The target was acetyl xylan esterase 1 from Bacteroides reticulotermitis JCM 10512.

Target sequence: MDGKNVIVQGGSQGGALALITAGLDQRVTACVANHPALSDMAGYKAGRAGGYPHFFRNSVDMDSPAKLKTMAYYDVVNFAKQIQADTFITWGFNDDVCPPTTSYIVYNALNCPKEALITPINEHWTSSDTEYGHLLWIKKHLK

Starting minibinder sequence: MLFIREVDGNLQLWLYDFLTGEEIQLTDNPDPDVIFLYPQFSGDSSDIIYYALRDDDKLFKGEYRLSERKVISERELP

Here is the predicted structure of the unmutated complex.
């Protein structure tokens, strides 16, 4: 190892934190996010499912121009564009909390070395296969 | 925030304190082949629950006690 490895990782809201941290702190060398929250939160305005938290799409009071602007400021997609770390995003195809489109949009926004794994049966939970995949990926991406 | 950082060739568990801006090294792992995964606070935040791959193929689940600044248990998973 080169003495430079800084690894951030998490699922759901922890996945969002990992991606945001990697976008803000260029010392991060590897980032792993499983079904990240806070991603494409305004997607419901464009006919997409939209990300967690879902109360924005279920409340007539939550889509004012000011609230939408604030939501966009915190959206993971905008931090993903800045990530330079090697990044692995995984998600379940049956996830209805952080729908697959929200993870696809984050993945597509990445400009770094990137990889994705979609688990066909998973919902908003982590299988042991996914965890093992994260471990193998981290091992291969140590600097 | 919990994260993993290499120190002198060995991966360590680390804590970032958002209130103070401090980065705190939690472990002093001497083995360059250990990989930590998914550090999380326990429900009452007294412990950190983590996984560790040791010797390239042995997966462990560990508990780190913050008040004692040490690993209090680590068990190999089947």

Every structure and effect on binding reported here came from computation, not experiment.

## Mutant 1: E6K/Y38T

In the E6K/Y38T mutant, the predicted bond with the target was far weaker than in the starting design. Binder Glu6, on the first strand, had hydrogen-bonded to the backbone of target Gly3, Lys4 and Asn5, while binder Tyr38 had rested against target Glu131 and His134. The mutant had no reliable bound structure, and neither swap could be blamed separately.

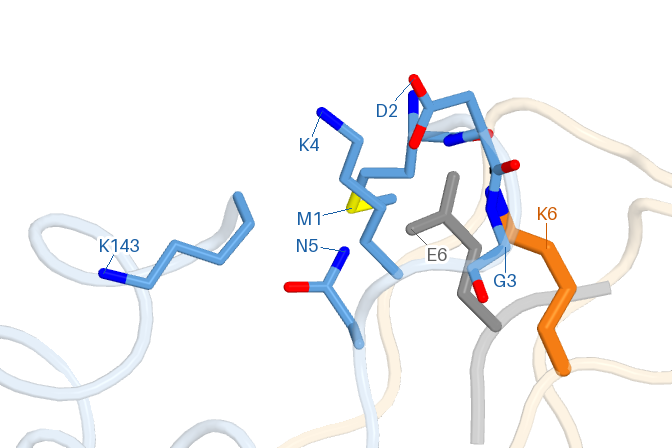
E6K near target Gly3, Lys4 and Asn5, with the old side chain gray, the new one orange and target residues blue. Each close-up shows one of several predicted models, with close polar atoms joined by dashes; the text counts only contacts that most of the models share.

## Mutant 2: E6K/L53Y

Against the target, E6K/L53Y was predicted to perform far worse than the starting design. Binder Leu53, on the fifth strand, had touched Leu135 in a target helix. No dependable complex emerged. Tyrosine may have fitted that helix poorly, and lysine cannot accept side-chain hydrogen bonds as glutamate does.

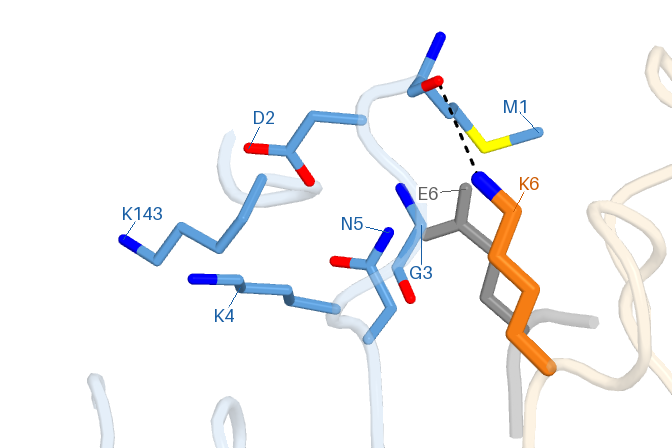
E6K beside target Met1 through Asn5.

## Mutant 3: M1T/R5M

The M1T/R5M swaps sharply reduced predicted affinity. Binder Met1 had nestled against target Val8, Leu17 and Thr21, and binder Arg5 had sat near the like-charged target Arg27. The mutant could not be placed with confidence, suggesting that any relief of repulsion was outweighed, perhaps by losing methionine's reach at position 1.

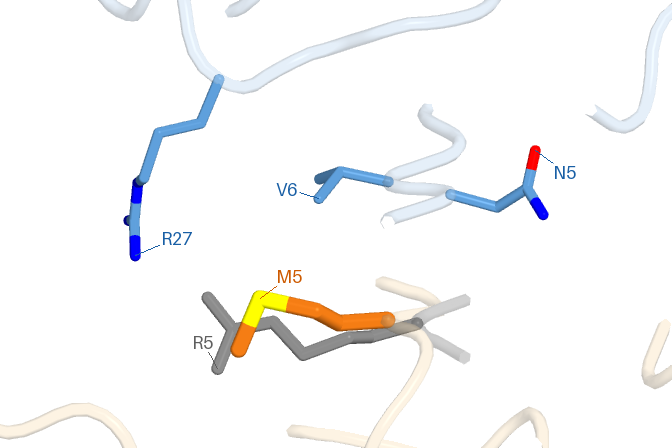
R5M with target Asn5, Val6 and Arg27.

## Mutant 4: E6K/V34P

With E6K/V34P, computed binding came out far weaker than for the starting design. Binder Val34, in a loop, had made no steady target contact, and the mutant's position was uncertain. Recurring losses with Lys6 cast suspicion on its positive charge near target Lys4, although that swap was never tested alone.

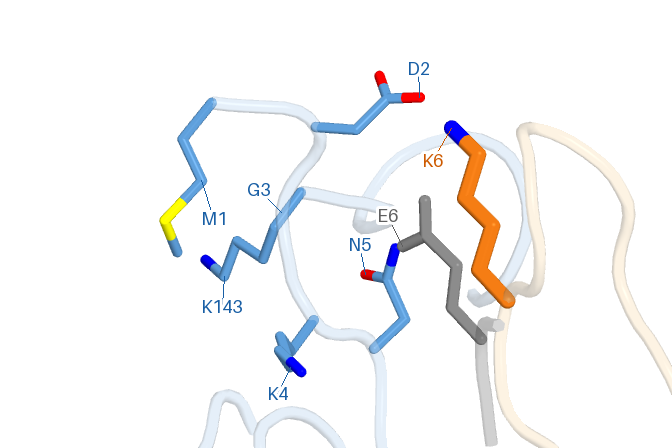
E6K near target Lys4, Asn5 and Lys143.

## Mutant 5: Y38S

In the Y38S mutant, the modelled bond with the target was stronger than in the starting design. Binder Tyr38, in a loop, had leaned on target Glu131 and His134 and hydrogen-bonded to the histidine. Serine instead hydrogen-bonded to target Gln9 through both backbone and side chain, its small size probably letting the loop approach that strand. This mutant became the working design.

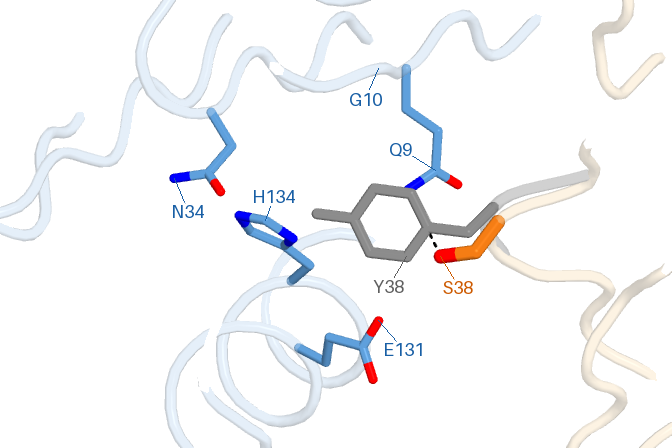
Y38S with target Gln9, Glu131 and His134.

## Mutant 6: M1V

The M1V mutant was predicted to perform much worse than the working design. Binder Met1 had spanned target Val8, Leu17 and Thr21, whereas valine reached only Leu17. Hydrophobicity alone was apparently insufficient: bridging the target's strand and helix seemed to require a long, flexible side chain.

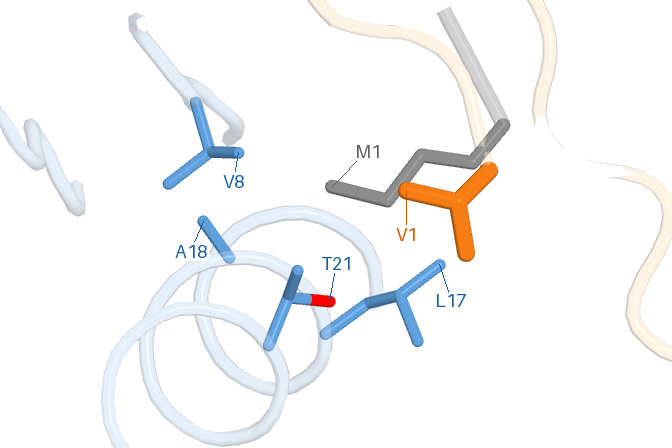
M1V with target Val8, Leu17 and Thr21.

## Mutant 7: E6M/P39N

The E6M/P39N swaps enhanced predicted affinity. Binder Met6 gave up glutamate's side-chain hydrogen bonds but kept the backbone pairing with target Asn5. Binder Pro39 had only grazed target Gln9, whereas Asn39 settled against target Gly10, perhaps because the loop was freed from proline's constraint.

Nearby, binder Ile35 gained target Ile138 and lost Leu142, and binder Leu37 gained target Gln9. Binder Ser38 lost its side-chain bond to that glutamine, and binder Leu11 parted from target Met1. Neither swap could be credited alone, and both entered the working design.

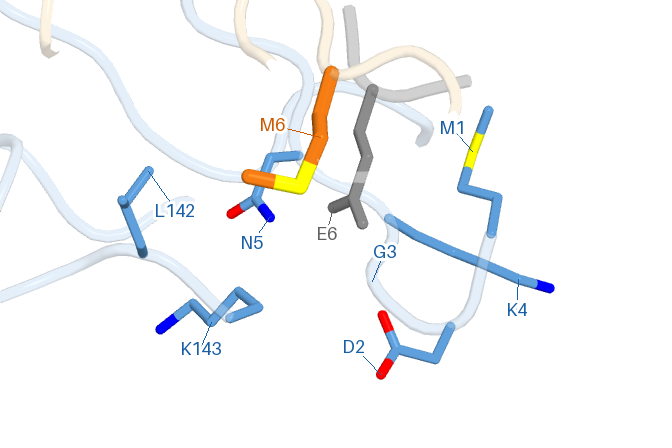
E6M with target Met1, Gly3, Lys4 and Asn5.

## Mutant 8: L37A/Y51F

With L37A/Y51F, predicted binding came out far weaker than for the working design. Binder Leu37, on the fourth strand, had touched target Gln9, His134 and Leu135, and alanine retained only Leu135. Binder Phe51 lacked tyrosine's contact with target Glu131.

Binder Leu53 also left target Tyr132, Leu135 and Leu136, suggesting a shift along the helix. New packing of binder Arg54 against target Leu135 and a salt bridge from binder Lys61 to target Glu131 evidently did not compensate.

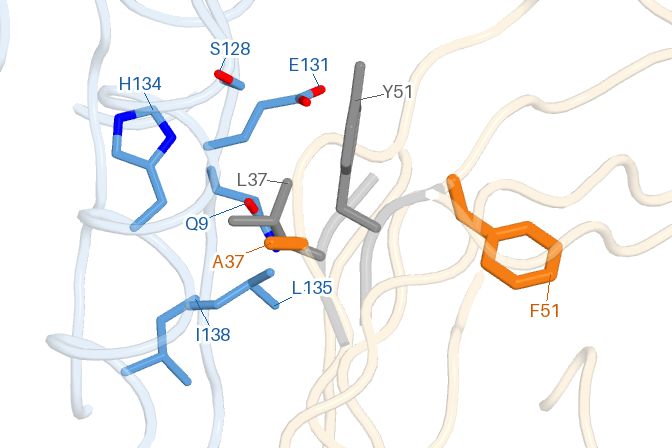
L37A/Y51F with target Gln9, Glu131, His134 and Leu135.

## Mutant 9: M6P/N39P

In the M6P/N39P mutant, the computed bond was far weaker than in the working design. Binder Met6 had paired with the backbone of target Asn5, and binder Asn39 had touched target Gly10. No convincing complex formed. Since earlier designs had accommodated Pro39, the likelier culprit was Pro6, which lacks the amide hydrogen used in strand pairing.

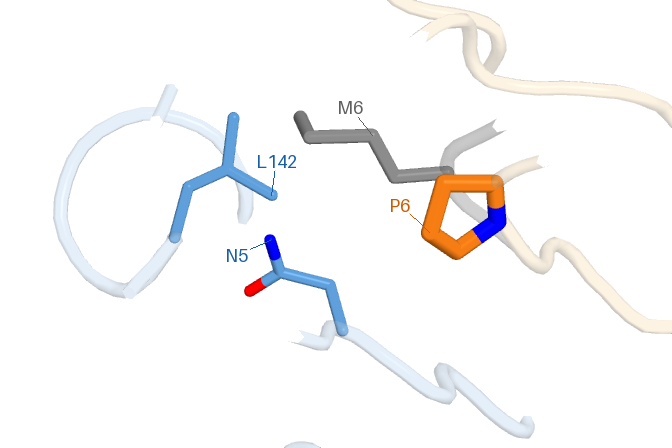
M6P with target Asn5 and Leu142.

## Mutant 10: N39Y/L77V

Against the target, N39Y/L77V was expected to perform far worse than the working design. Binder Asn39 had lain against target Gly10, while binder Leu77 had merely brushed target Ser128. An aromatic ring may have crowded position 39, but the bound geometry was too uncertain to tell.

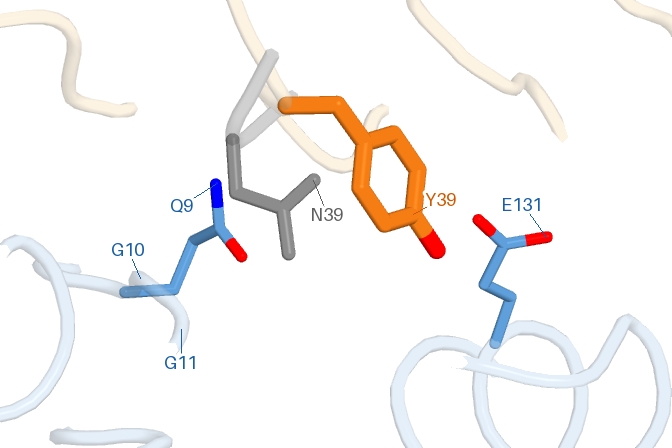
N39Y with target Gln9, Gly10 and Gly11.

## Mutant 11: I4P/L53Y

The I4P/L53Y swaps greatly reduced modelled affinity. Binder Ile4 had both packed against target Ile7 and paired with its backbone, and binder Leu53 had covered target Tyr132, Leu135 and Leu136. The mutant found no clear placement. Proline could have broken the strand pairing while tyrosine disturbed the helix contact.

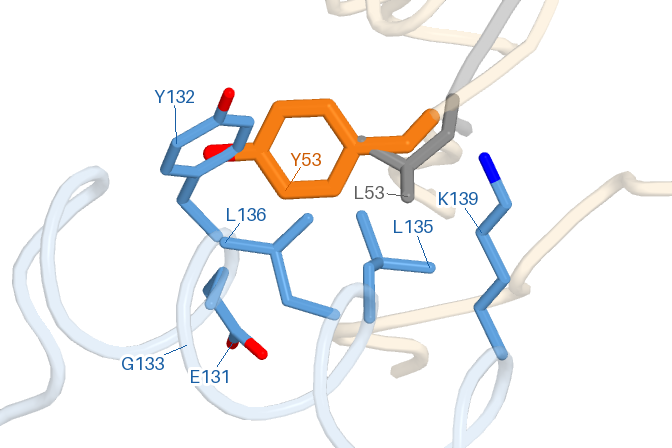
L53Y, laid onto the earlier design's pose, with target Tyr132, Leu135 and Leu136.

## Mutant 12: M6K/N39S

With M6K/N39S, predicted binding came out much weaker than for the working design. The replaced residues had contacted target Asn5 and Gly10, and no trustworthy structure showed what followed. Lys6 again accompanied a loss, this time with no glutamate removed, which pointed toward lysine itself without clearing Ser39.

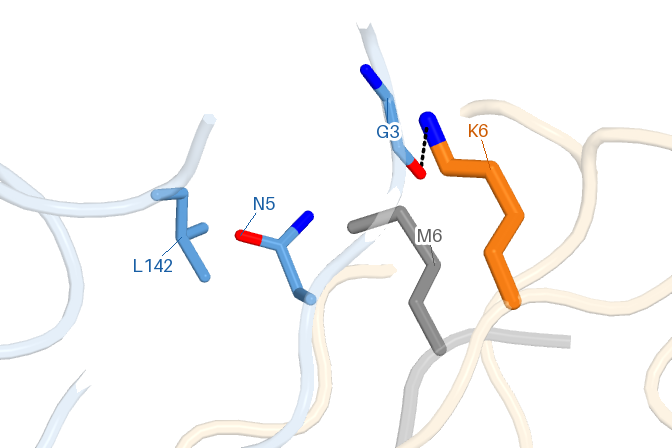
M6K with target Gly3, Asn5 and Leu142.

## Mutant 13: D57Y

In the D57Y mutant, the predicted bond was far weaker than in the working design. Binder Asp57, in a loop, had formed a salt bridge with target Lys139, touched Leu136 and hydrogen-bonded through its backbone to Tyr132. The mutant lacked a well-defined binding mode, plausibly because a bulky, neutral ring could not replace the charge pair.

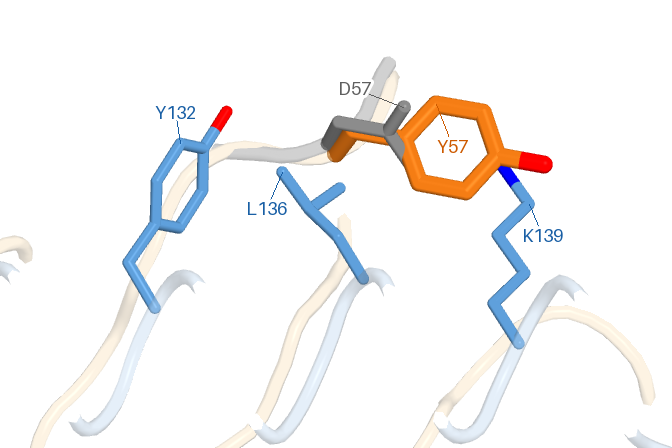
D57Y, laid onto the earlier design's pose, with target Tyr132, Leu136 and Lys139.

## Mutant 14: L37I/Q40M

The L37I/Q40M mutant was predicted to perform far worse than the working design. Binder Leu37 had fitted among target Gln9, His134 and Leu135, whereas binder Gln40 had no consistent partner on the target. Isoleucine's branching near the backbone may have been awkward, but no reliable complex was available to explain the loss.

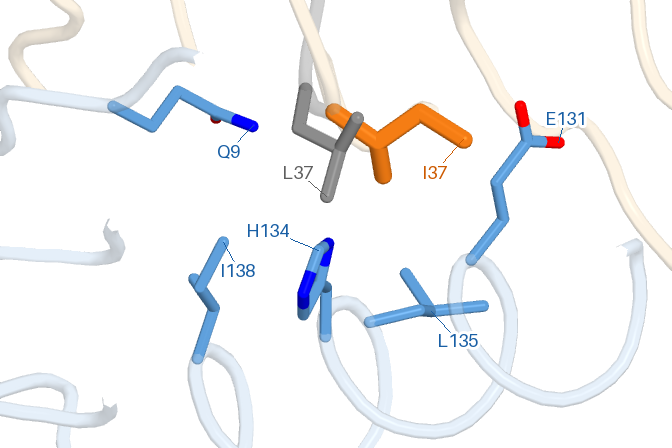
L37I with target Gln9, His134 and Leu135.

## Mutant 15: L53I

The L53I swap sharply reduced computed affinity. Binder Leu53 had lain across target Tyr132, Leu135 and Leu136, and its isomer left the binder's placement unresolved. With size and hydrophobicity essentially unchanged, side-chain shape seemed to matter, at least in this sequence background.

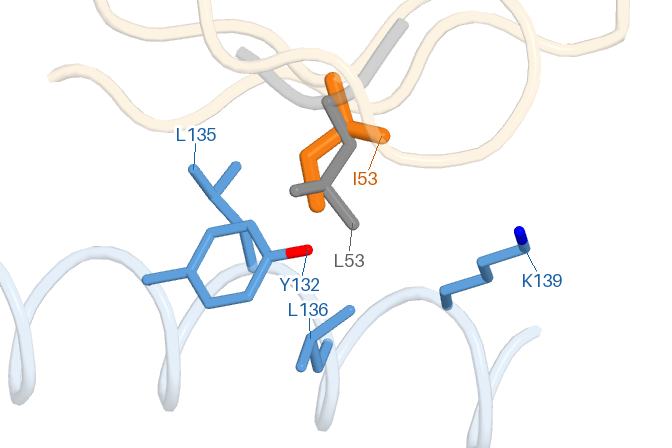
L53I with target Tyr132, Leu135, Leu136 and Lys139.

## Mutant 16: R5Y/D57Q

With R5Y/D57Q, modelled binding came out far weaker than for the working design. The swaps removed both the binder's like charge near target Arg27 and its opposite charge at target Lys139, and no credible arrangement resulted. Loss of the salt bridge would fit the D57Y result, though Tyr5 may have contributed.

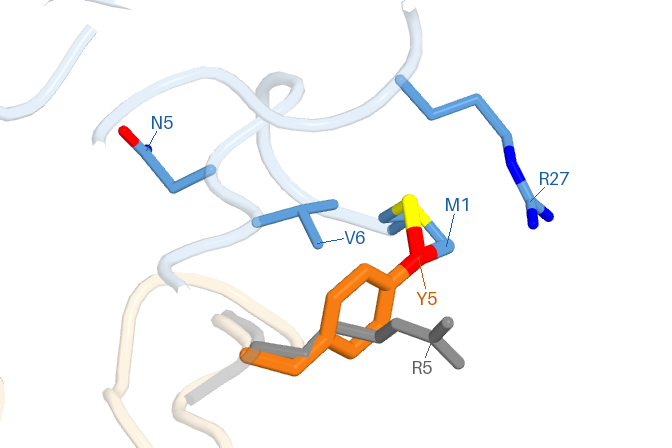
R5Y with target Asn5, Val6 and Arg27.

## Mutant 17: M6Q/L53I

In the M6Q/L53I mutant, the predicted bond was about as strong as in the working design. Binder Gln6 kept the backbone pairing with target Asn5 and added a side-chain hydrogen bond to it. Binder Ile53 held target Tyr132 and Leu135 but traded Leu136 for Lys139, and binder Phe3 lost target Val6. Glutamine thus appeared to offset the cost of L53I, possibly through its added bond. Neither swap was kept.

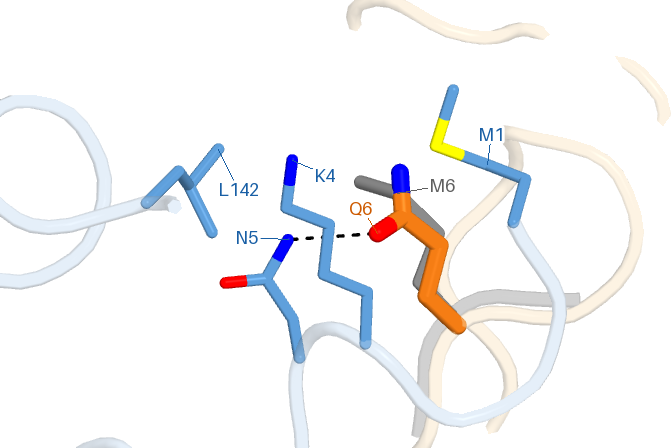
M6Q with target Met1, Lys4 and Asn5.

## Mutant 18: L53Y

Against the target, L53Y alone was predicted to perform far worse than the working design. Binder Tyr53 retained target Leu135 but lost Tyr132 and Leu136. Binder Leu37 also lost target Gln9 and His134, and binder Phe18 lost target Leu17, suggesting that the larger ring unsettled the interface well beyond its own site.

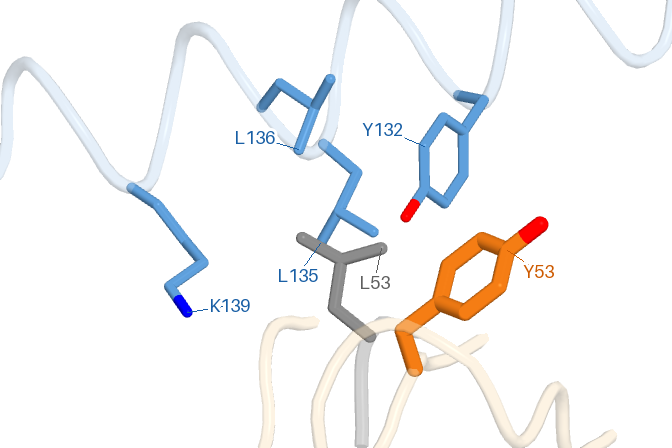
L53Y with target Tyr132, Leu135 and Leu136.

## Mutant 19: M6T/L37A

The M6T/L37A swaps enhanced predicted affinity over the working design. Binder Thr6 preserved the strand pairing with target Asn5, added hydrogen bonds to its backbone and side chain, and touched target Met1. A short hydroxyl side chain seemed well suited to this polar strand edge.

Binder Ala37 again retained only target Leu135. Binder Phe3 lost target Val6, and target Arg27 lost both its unfavorable neighbor, binder Arg5, and its salt bridge with binder Glu23. Because L37A had also appeared in a large loss, its own effect remained unclear. Both swaps were kept.

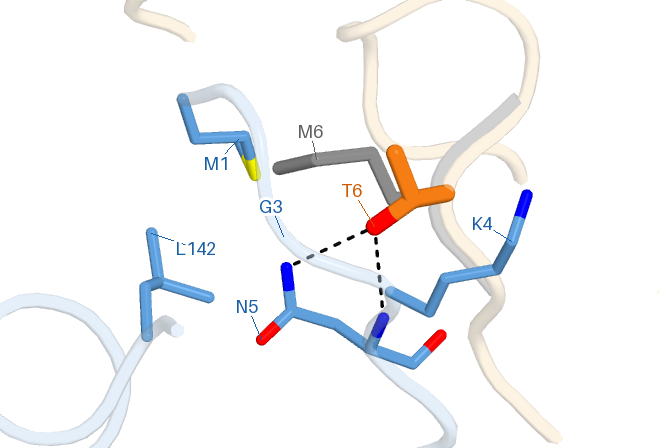
M6T with target Met1, Lys4 and Asn5.

## The final design

The best design carried E6T/L37A/Y38S/P39N. It was predicted to bind far better than the start, through a confidently modelled interface.

Final sequence: MLFIRTVDGNLQLWLYDFLTGEEIQLTDNPDPDVIFASNQFSGDSSDIIYYALRDDDKLFKGEYRLSERKVISERELP

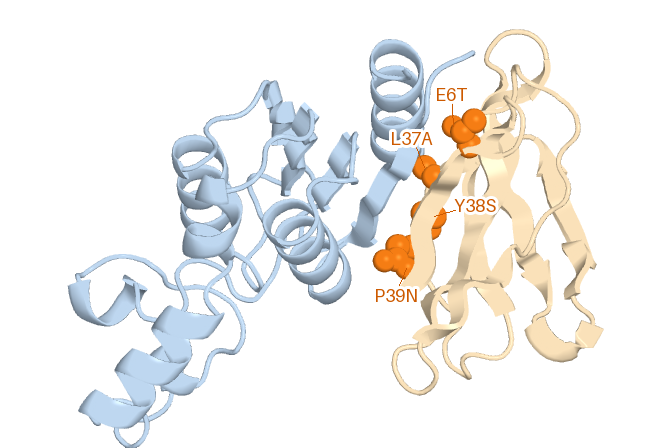
The whole final complex, with the target pale blue, the binder pale orange and side chains that differ from the start as orange spheres.

The predictions favored a binder that paired with the target's Asn5 to Gly10 strand while covering its helix from Glu131 to Lys139. Along the strand, binder Ile4 and Thr6 supplied backbone bonds to target Ile7 and Asn5. Position 6 accommodated several side chains, with a small hydrogen-bonding one in the best design. Binder position 1 favored a long hydrophobic residue, and position 38 a small polar one facing target Gln9, with Asn39 alongside.

On the helix, binder Ile35, Ala37 and Leu53 gathered around target Leu135, while binder Tyr51 met target Glu131 and binder Leu59 met target Tyr132. Leucine was the most dependable choice at position 53, and position 57 favored an acidic side chain opposite target Lys139.

Single swaps argued against valine at binder position 1 and tyrosine at 53 or 57, and isoleucine at 53 was tolerated only alongside Gln6. Less directly, from paired swaps, the predictions disfavored lysine at position 6 and proline within the pairing strand.